Reshaping a nanobody against a UPF0102 protein

The target, UPF0102 protein A2717_00100 from Candidatus Doudnabacteria: MNLGEQGERLVEQYYKQRGYKLLERNYIFPHGKQMGEIDLIFIKDQELVFVEVKARSSNQFGTPFEAVDFSKQRKLVKTAKLYLKTKPQFVDYNYRIDVAAVDIDNSENPVIILENAIEDLD

The starting nanobody: EVQLVESGGGLVEAGGSLRLSCVASGLDFSSSALAWFRQVPGQEREFVSHITSITGNTYYADSVKGRFTISRDNAKNAMYLQMNELKPDDTAVYYCAAQQIRPVGSTYYRMDYFWGQGTQVTVSS

Co-folded model of the target and the binder:
């Protein structure tokens, strides 16, 4: 298992320990002439959680995140909405999009979550 | 209470320029990612530009690249959008937006979003 897969497995374990069930890994969905990609999709309590997994970073305020480009955020929203649209069993479900920062070499805190990192502005 | 207040909108002829300002209270812009969006009635909000909190990198929608410039003045807790070579298609309500990440524990964070009330820009032919 390569380092990228190890990081995603750590995120998967993080969510599973909190009662989430994994629905998809590395989901790819075409929308228009572009491909949308979602690293992990979970479900809990009639809510779908779409997760972008990225390498951990730090800043002067102690957070491991730099804010994601707004234009890239909107692409993730469109992909999540298309996933829900094609899955009639989820028609009444809410969703959110999280960002998970991973450092596989950090044994104390390998996974940090930015919950609801992307708002549906449309 | 967080408040973002836009100003600088108005009527301008095509080819002209405007400078929008956004001033915040209750929120420190120096620690926030900042953005401009715009909206035409009956359409979805459109991303215009943003500037990141840490690196200060700037990003632009293709439709405005080369004509618009985003900047910030942290001492004044303000953000600006310089709009040059304006076109009728730039007519919209322009919104100031801010993102702030706050901790909710040792391994958990939340994204907070803040929006201004908007300022109208009208570009006549």
């Amino acid at each position: 298992m390569n380092l990228g897969e190890q990081g995603e497995r750590l995120v998967e374990q993080y969510y599973k320990q909190r009662g989430y069930k994994l629905l998809e890994r590395n989901y790819i969905f075409p929308h228009g002439k572009q491909m949308g990609e979602i690293d992990l999709i979970f479900i809990k309590d009639q809510e779908l959680v779409f997760v972008e997994v990225k390498a951990r970073s730090s800043n002067q305020f102690g957070t491991p995140f730099e804010a994601v480009d707004f234009s890239k955020q909107r692409k993730l929203v469109k992909t999540a909405k298309l996933y829900l649209k094609t899955k009639p069993q989820f028609v009444d479900y809410n969703y959110r999009i999280d960002v998970a920062a991973v450092d596989i070499d950090n044994s104390e805190n390998p996974v940090i979550i930015l919950e609801n990192a992307i708002e549906d502005l449309d | 209470e967080v408040q973002l207040v836009e100003s600088g909108g108005g009527l301008v002829e095509a080819g002209g320029s405007l400078r929008l300002s956004c001033v915040a209270s209750g929120l420190d812009f120096s620690s926030s990612a900042l953005a401009w969006f715009r909206q035409v009635p009956g359409q979805e909000r459109e991303f215009v530009s943003h500037i990141t909190s840490i690196t200060g990198n700037t990003y632009y929608a293709d439709s405005v690249k080369g004509r618009f410039t985003i900047s910030r003045d942290n001492a004044k807790n303000a953000m600006y959008l310089q709009m040059n070579e304006l076109k009728p298609d730039d007519t919209a309500v322009y919104y100031c937006a801010a993102q702030q990440i706050r901790p909710v524990g040792s391994t958990y964070y939340r994204m907070d979003y803040f929006w201004g009330q908007g300022t109208q820009v009208t570009v006549s032919s």

In the starting model, the nanobody's CDR3 loop paired backbone to backbone with the target strand running from Ile113 to Glu115. CDR2 met the target's Glu66, and framework aromatics covered the target's Phe70 and Leu121. Numbering is sequential along each chain, not by an antibody scheme.

All structures and binding changes here were predicted, not measured. Each mutant of the nanobody was compared with the reference, the best design up to that point.

The first mutant combined p.Tyr59His and p.Met111Lys, and the modelled interface deteriorated. Tyr59 in CDR2 had only grazed the target's Asp69, while Met111 in CDR3 had rested on the target's Leu114. A charge may suit that greasy neighbour poorly, but no reliable pose emerged and neither mutation was isolated.

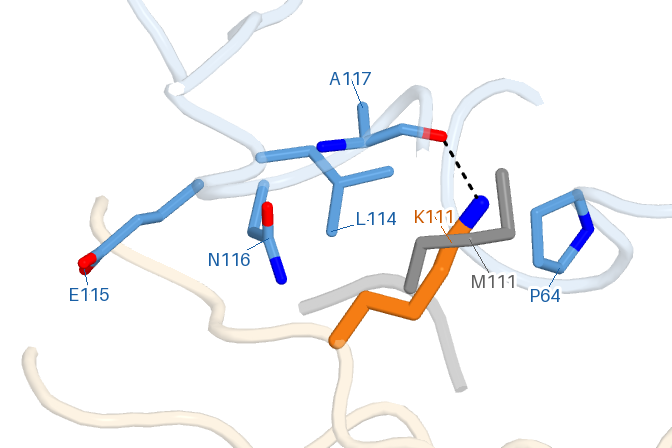
The p.Met111Lys site near the target's Leu114 and Glu115, with the old side chain gray, the new one orange and target residues blue. In every panel, a dashed line is a polar contact in that particular model; some don't hold up in repeat predictions, and the text doesn't count them.

With p.Met111Gly alone, the modelled interface also deteriorated. The pose was uncertain, but glycine has no side chain to cover the target's Leu114, suggesting that this position needs hydrophobic bulk.

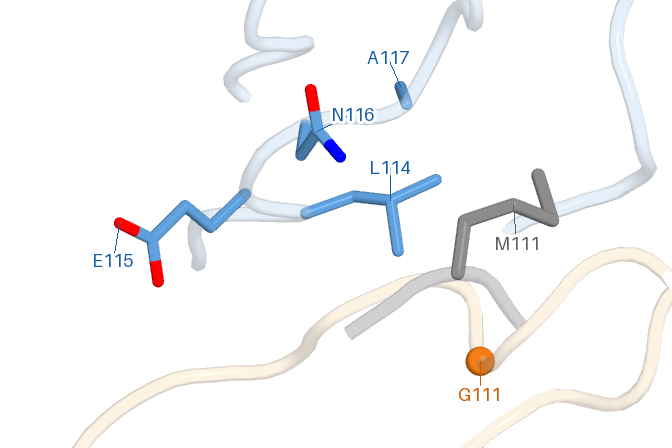
The p.Met111Gly mutation, laid onto the reference pose, near the target's Leu114 and Ala117.

Pairing p.Tyr59Met with p.Tyr109Ile made the modelled interface deteriorate. Tyr109 in CDR3 had paired with the target strand and leaned on its Ile112 and Leu114. Isoleucine may fit there less well, though the second mutation and an unsettled pose left the cause open.

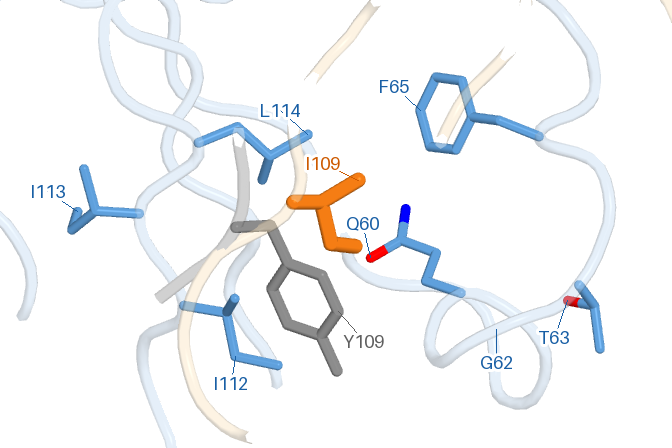
The p.Tyr109Ile mutation near the target's Phe65, Ile112 and Leu114.

The mutation p.Thr107Ile brought a deterioration of the modelled interface. This CDR3 threonine had hydrogen-bonded to the target's Tyr14. Isoleucine keeps the branched shape but lacks the hydroxyl, a plausible cause, although the mutant could not be placed confidently.

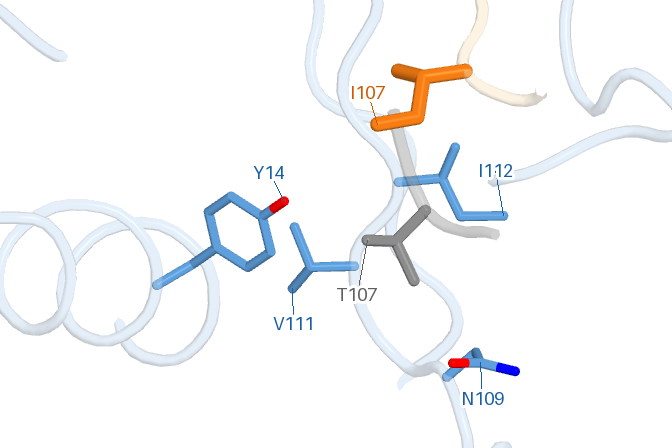
The p.Thr107Ile mutation, laid onto the reference pose, near the target's Tyr14 and Asn109.

Next came p.Ile54Leu with p.Tyr109Glu, and the modelled interface deteriorated, leaving no trustworthy pose. Ile54 in CDR2 had lain against the target's Glu66. Leucine is a mild substitution, so a charge beside the target's Ile112 and Leu114 seemed the likelier problem.

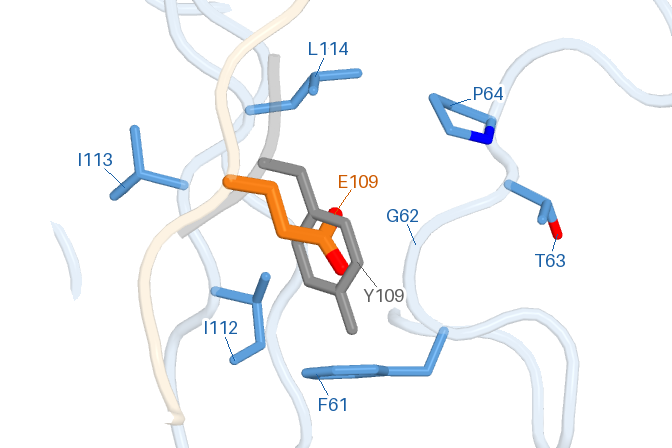
The p.Tyr109Glu mutation near the target's Pro64, Ile112 and Leu114.

With p.Ser106Pro, the modelled interface improved, and this mutant became the reference. Neither residue touched the target steadily, and the nanobody's Thr52 lost its packing on the target's Glu66, so contacts did not explain the gain. Proline may have stiffened CDR3 just ahead of its paired stretch.

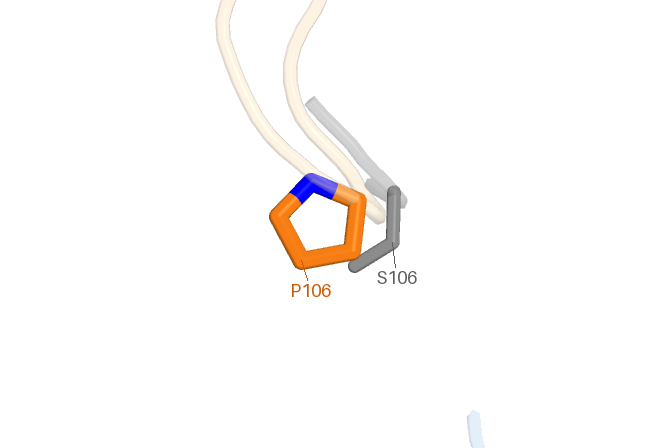
The p.Ser106Pro mutation, with no target residue close enough to draw.

Adding p.Ser53Gln and p.Ile101Pro improved the modelled interface, and both were kept. In CDR2, Gln53 traded serine's hydrogen bonds to the target's Glu66 for one to the backbone of its Phe65. In CDR3, Pro101 retained the target's Leu114 but let go of its Thr63 and Phe65. The nanobody's Glu44 also drew away from the target's like-charged Asp122. Neither mutation could be credited separately.

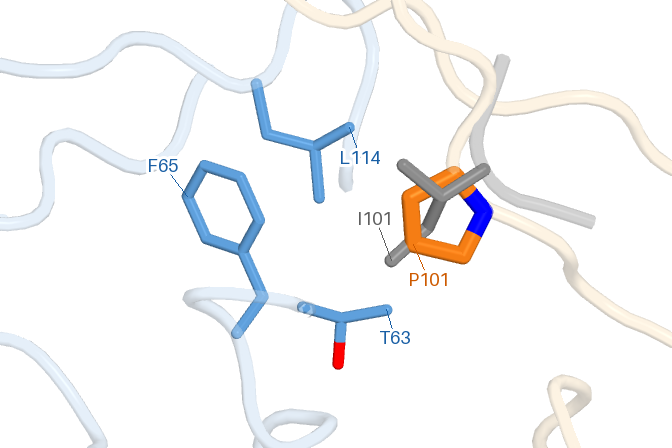
The p.Ile101Pro mutation near the target's Thr63, Phe65 and Leu114.

Under p.Tyr113Met, the modelled interface deteriorated sharply. This CDR3 tyrosine had hydrogen-bonded to the target backbone from Asn116 to Glu119 and packed against the target's Glu119 and Leu121. No dependable pose remained, suggesting that this reference relied on those interactions.

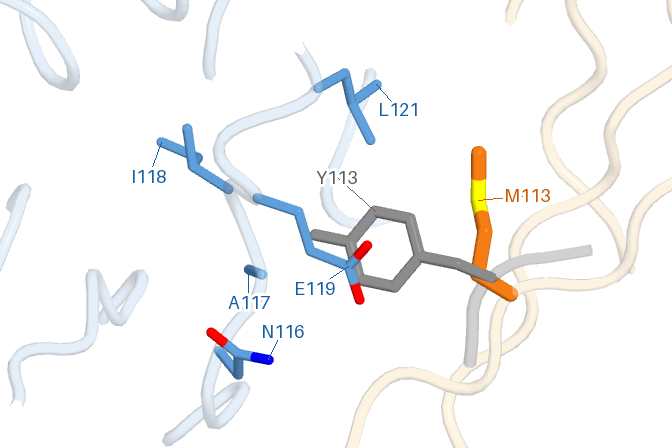
The p.Tyr113Met mutation beside the target loop from Asn116 to Leu121.

A mutant carrying p.Ile54Ser and p.Tyr109Met saw its modelled interface deteriorate. Ser54 hydrogen-bonded to the target's Glu66 but gave up isoleucine's packing. Met109 preserved the strand pairing yet no longer reached the target's Pro64 or Ile112. Thinner packing at either position could have been responsible.

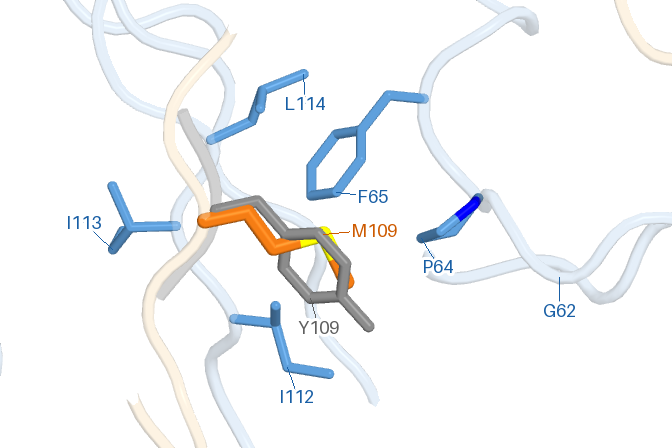
The p.Tyr109Met mutation near the target's Pro64, Phe65, Ile112 and Leu114.

After p.Tyr113Gly, the modelled interface deteriorated severely. Glycine hardly brushed the target's Glu119, and tyrosine's hydrogen bonds were gone. New packing by the nanobody's Ala35 and His50 on the target's Phe70 evidently did not compensate.

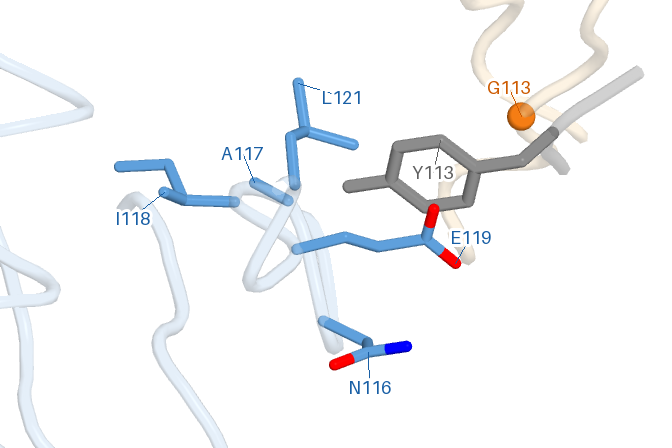
The p.Tyr113Gly mutation near the target's Ala117, Glu119 and Leu121.

Together, p.Pro101Trp, p.Tyr108Met and p.Tyr113Arg caused a large deterioration of the modelled interface. They put a bulky ring where proline had met the target's Leu114, removed a hydrogen bond to its Glu115, and replaced the tyrosine beside its Glu119. Without a credible pose, their effects could not be separated.

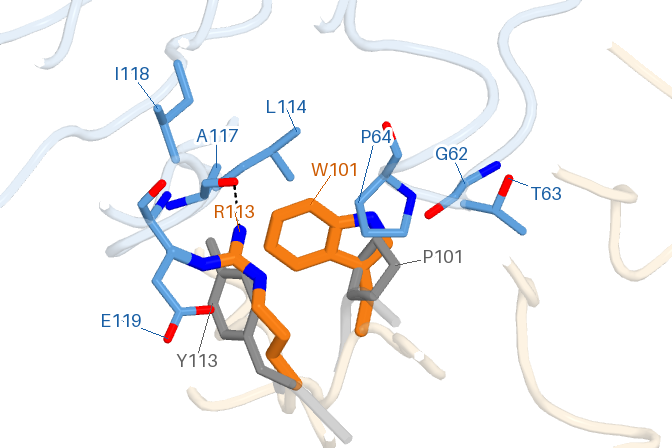
The p.Tyr113Arg and p.Pro101Trp mutations near the target's Thr63, Leu114 and Glu119.

The combination of p.Ser31Leu, p.Thr52Tyr and p.Tyr113Met improved the modelled interface, and all were carried forward. The pose shifted. Tyr52 packed on the target's Glu66 and hydrogen-bonded to the backbone of its Val68, while Leu31 in CDR1 made no lasting contact. Met113 joined the nanobody's Ala33 and Ala35 on the target's Phe70, and framework Glu44 formed a salt bridge with the target's Arg74. Methionine had fared badly alone, so it apparently depended on one or both companions.

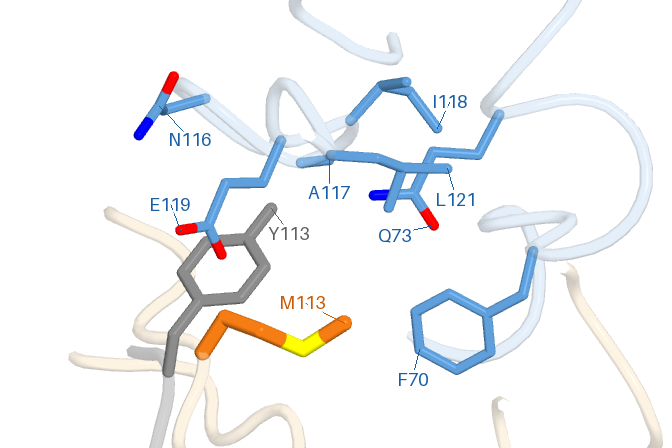
The p.Tyr113Met mutation near the target's Phe70, Glu119 and Leu121.

Introducing p.Gly105Glu improved the modelled interface and gave a new reference. Glycine had made no steady contact, whereas glutamate reached from CDR3 to form a salt bridge with the target's Arg18. That charge pairing probably supplied the gain, perhaps helped by a new hydrogen bond from the nanobody's Tyr52 to the target's Glu66 backbone.

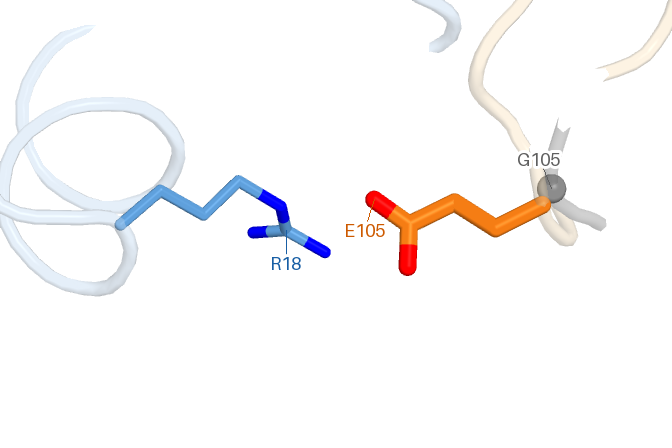
The p.Gly105Glu mutation near the target's Arg18.

The reversion p.Met113Tyr made the modelled interface deteriorate sharply. Tyrosine hydrogen-bonded to the target's Asn116 backbone but lost methionine's contact with the target's Phe70. The pose moved, costing framework packing on the target's Ser71, Gln73 and Leu121. The preferred residue here seemed to depend on the surrounding sequence and pose.

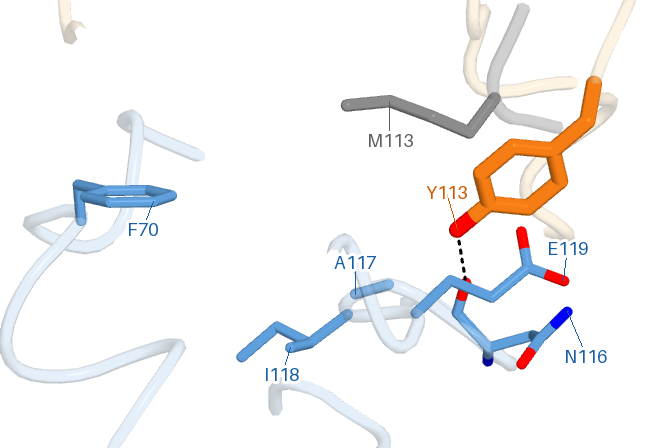
The p.Met113Tyr mutation near the target's Phe70, Asn116 and Glu119.

With p.Tyr52Glu and p.Tyr108Asn, the deterioration of the modelled interface was large. Glu52 lost tyrosine's hydrogen bonds to the target backbone and set a negative charge against the target's Glu66. Asn108 still touched the target's Ile113 but missed its Tyr14 and Glu115. Either change could have mattered, and framework packing thinned too.

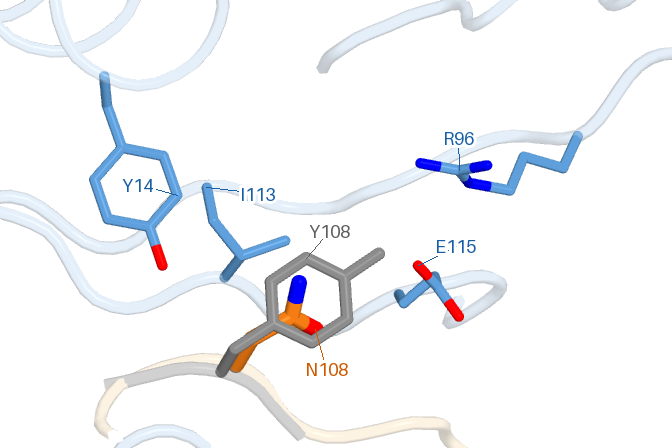
The p.Tyr108Asn mutation near the target's Tyr14, Ile113 and Glu115.

For p.Thr55Val, p.Asn57Tyr and p.Tyr109Trp together, the modelled interface deteriorated markedly. In CDR2, Val55 lost threonine's hydrogen bond to the target's Glu66, and Tyr57 found no stable partner. Trp109 extended its packing to the target's Thr63 and Pro64, but the pose shifted and the nanobody's Ala35 and Phe37 left the target's Phe70. Local gains apparently could not offset those losses.

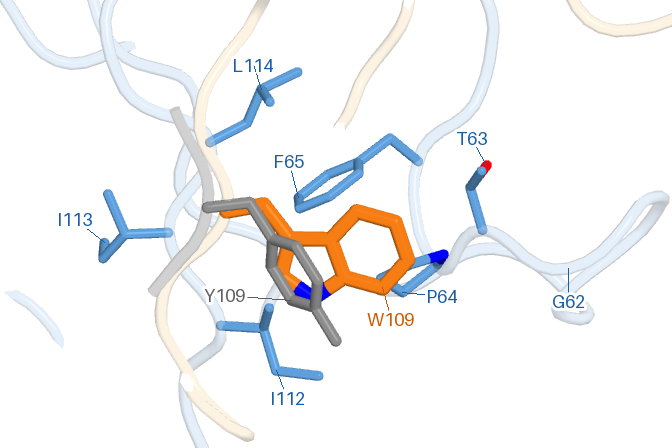
The p.Tyr109Trp mutation near the target's Thr63, Pro64, Phe65 and Leu114.

The mutation p.Tyr108Arg left the modelled interface essentially unchanged, and the reference stayed. Arginine kept the packing on the target's Ile113 and replaced a hydrogen bond to its Glu115 with a salt bridge. It lost the target's Tyr14, which the nanobody's Thr107 now packed against, so the trades plausibly balanced.

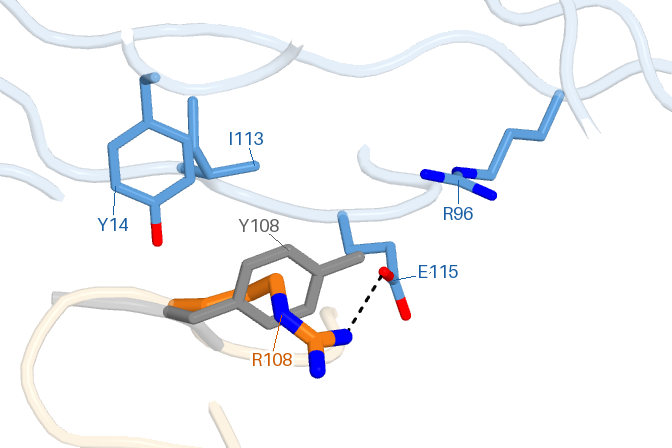
The p.Tyr108Arg mutation near the target's Tyr14, Ile113 and Glu115.

The best design carried p.Ser31Leu, p.Thr52Tyr, p.Ser53Gln, p.Ile101Pro, p.Gly105Glu, p.Ser106Pro and p.Tyr113Met. Its modelled interface was confidently placed and greatly improved over the start.

The final nanobody: EVQLVESGGGLVEAGGSLRLSCVASGLDFSLSALAWFRQVPGQEREFVSHIYQITGNTYYADSVKGRFTISRDNAKNAMYLQMNELKPDDTAVYYCAAQQPRPVEPTYYRMDMFWGQGTQVTVSS

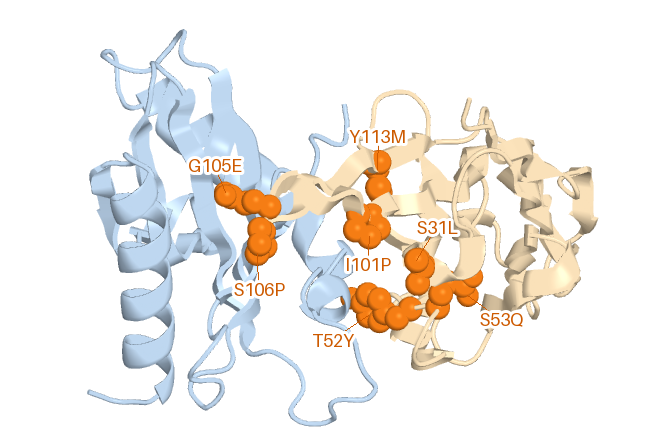
The final complex, with the target pale blue, the nanobody pale orange and the changed side chains as orange spheres.

Against this target, the predictions favor a CDR3 that pairs with the target strand at Ile113 and Glu115. Along the nanobody, that means threonine at 107 for the target's Tyr14, tyrosine or arginine at 108 for its Glu115, and Tyr109 and Met111 over its hydrophobic Phe65 and Leu114. Proline at 106 and glutamate at 105, facing the target's Arg18, were each favored individually.

The predictions also favor covering the target's Phe70 with the nanobody's Phe37, Phe47 and Met113, the methionine only in the background containing Leu31 and Tyr52. Near the target's Glu66, the preferred CDR2 offered hydrogen bonds from Tyr52 and Thr55. The models argue against stripping the side chain from 111 or 113 and removing the hydroxyl at 107. More tentatively, since these changes came in combinations, they argue against charges at 109 or 111, an acid at 52, and added bulk that comes at the cost of covering the target's Phe70.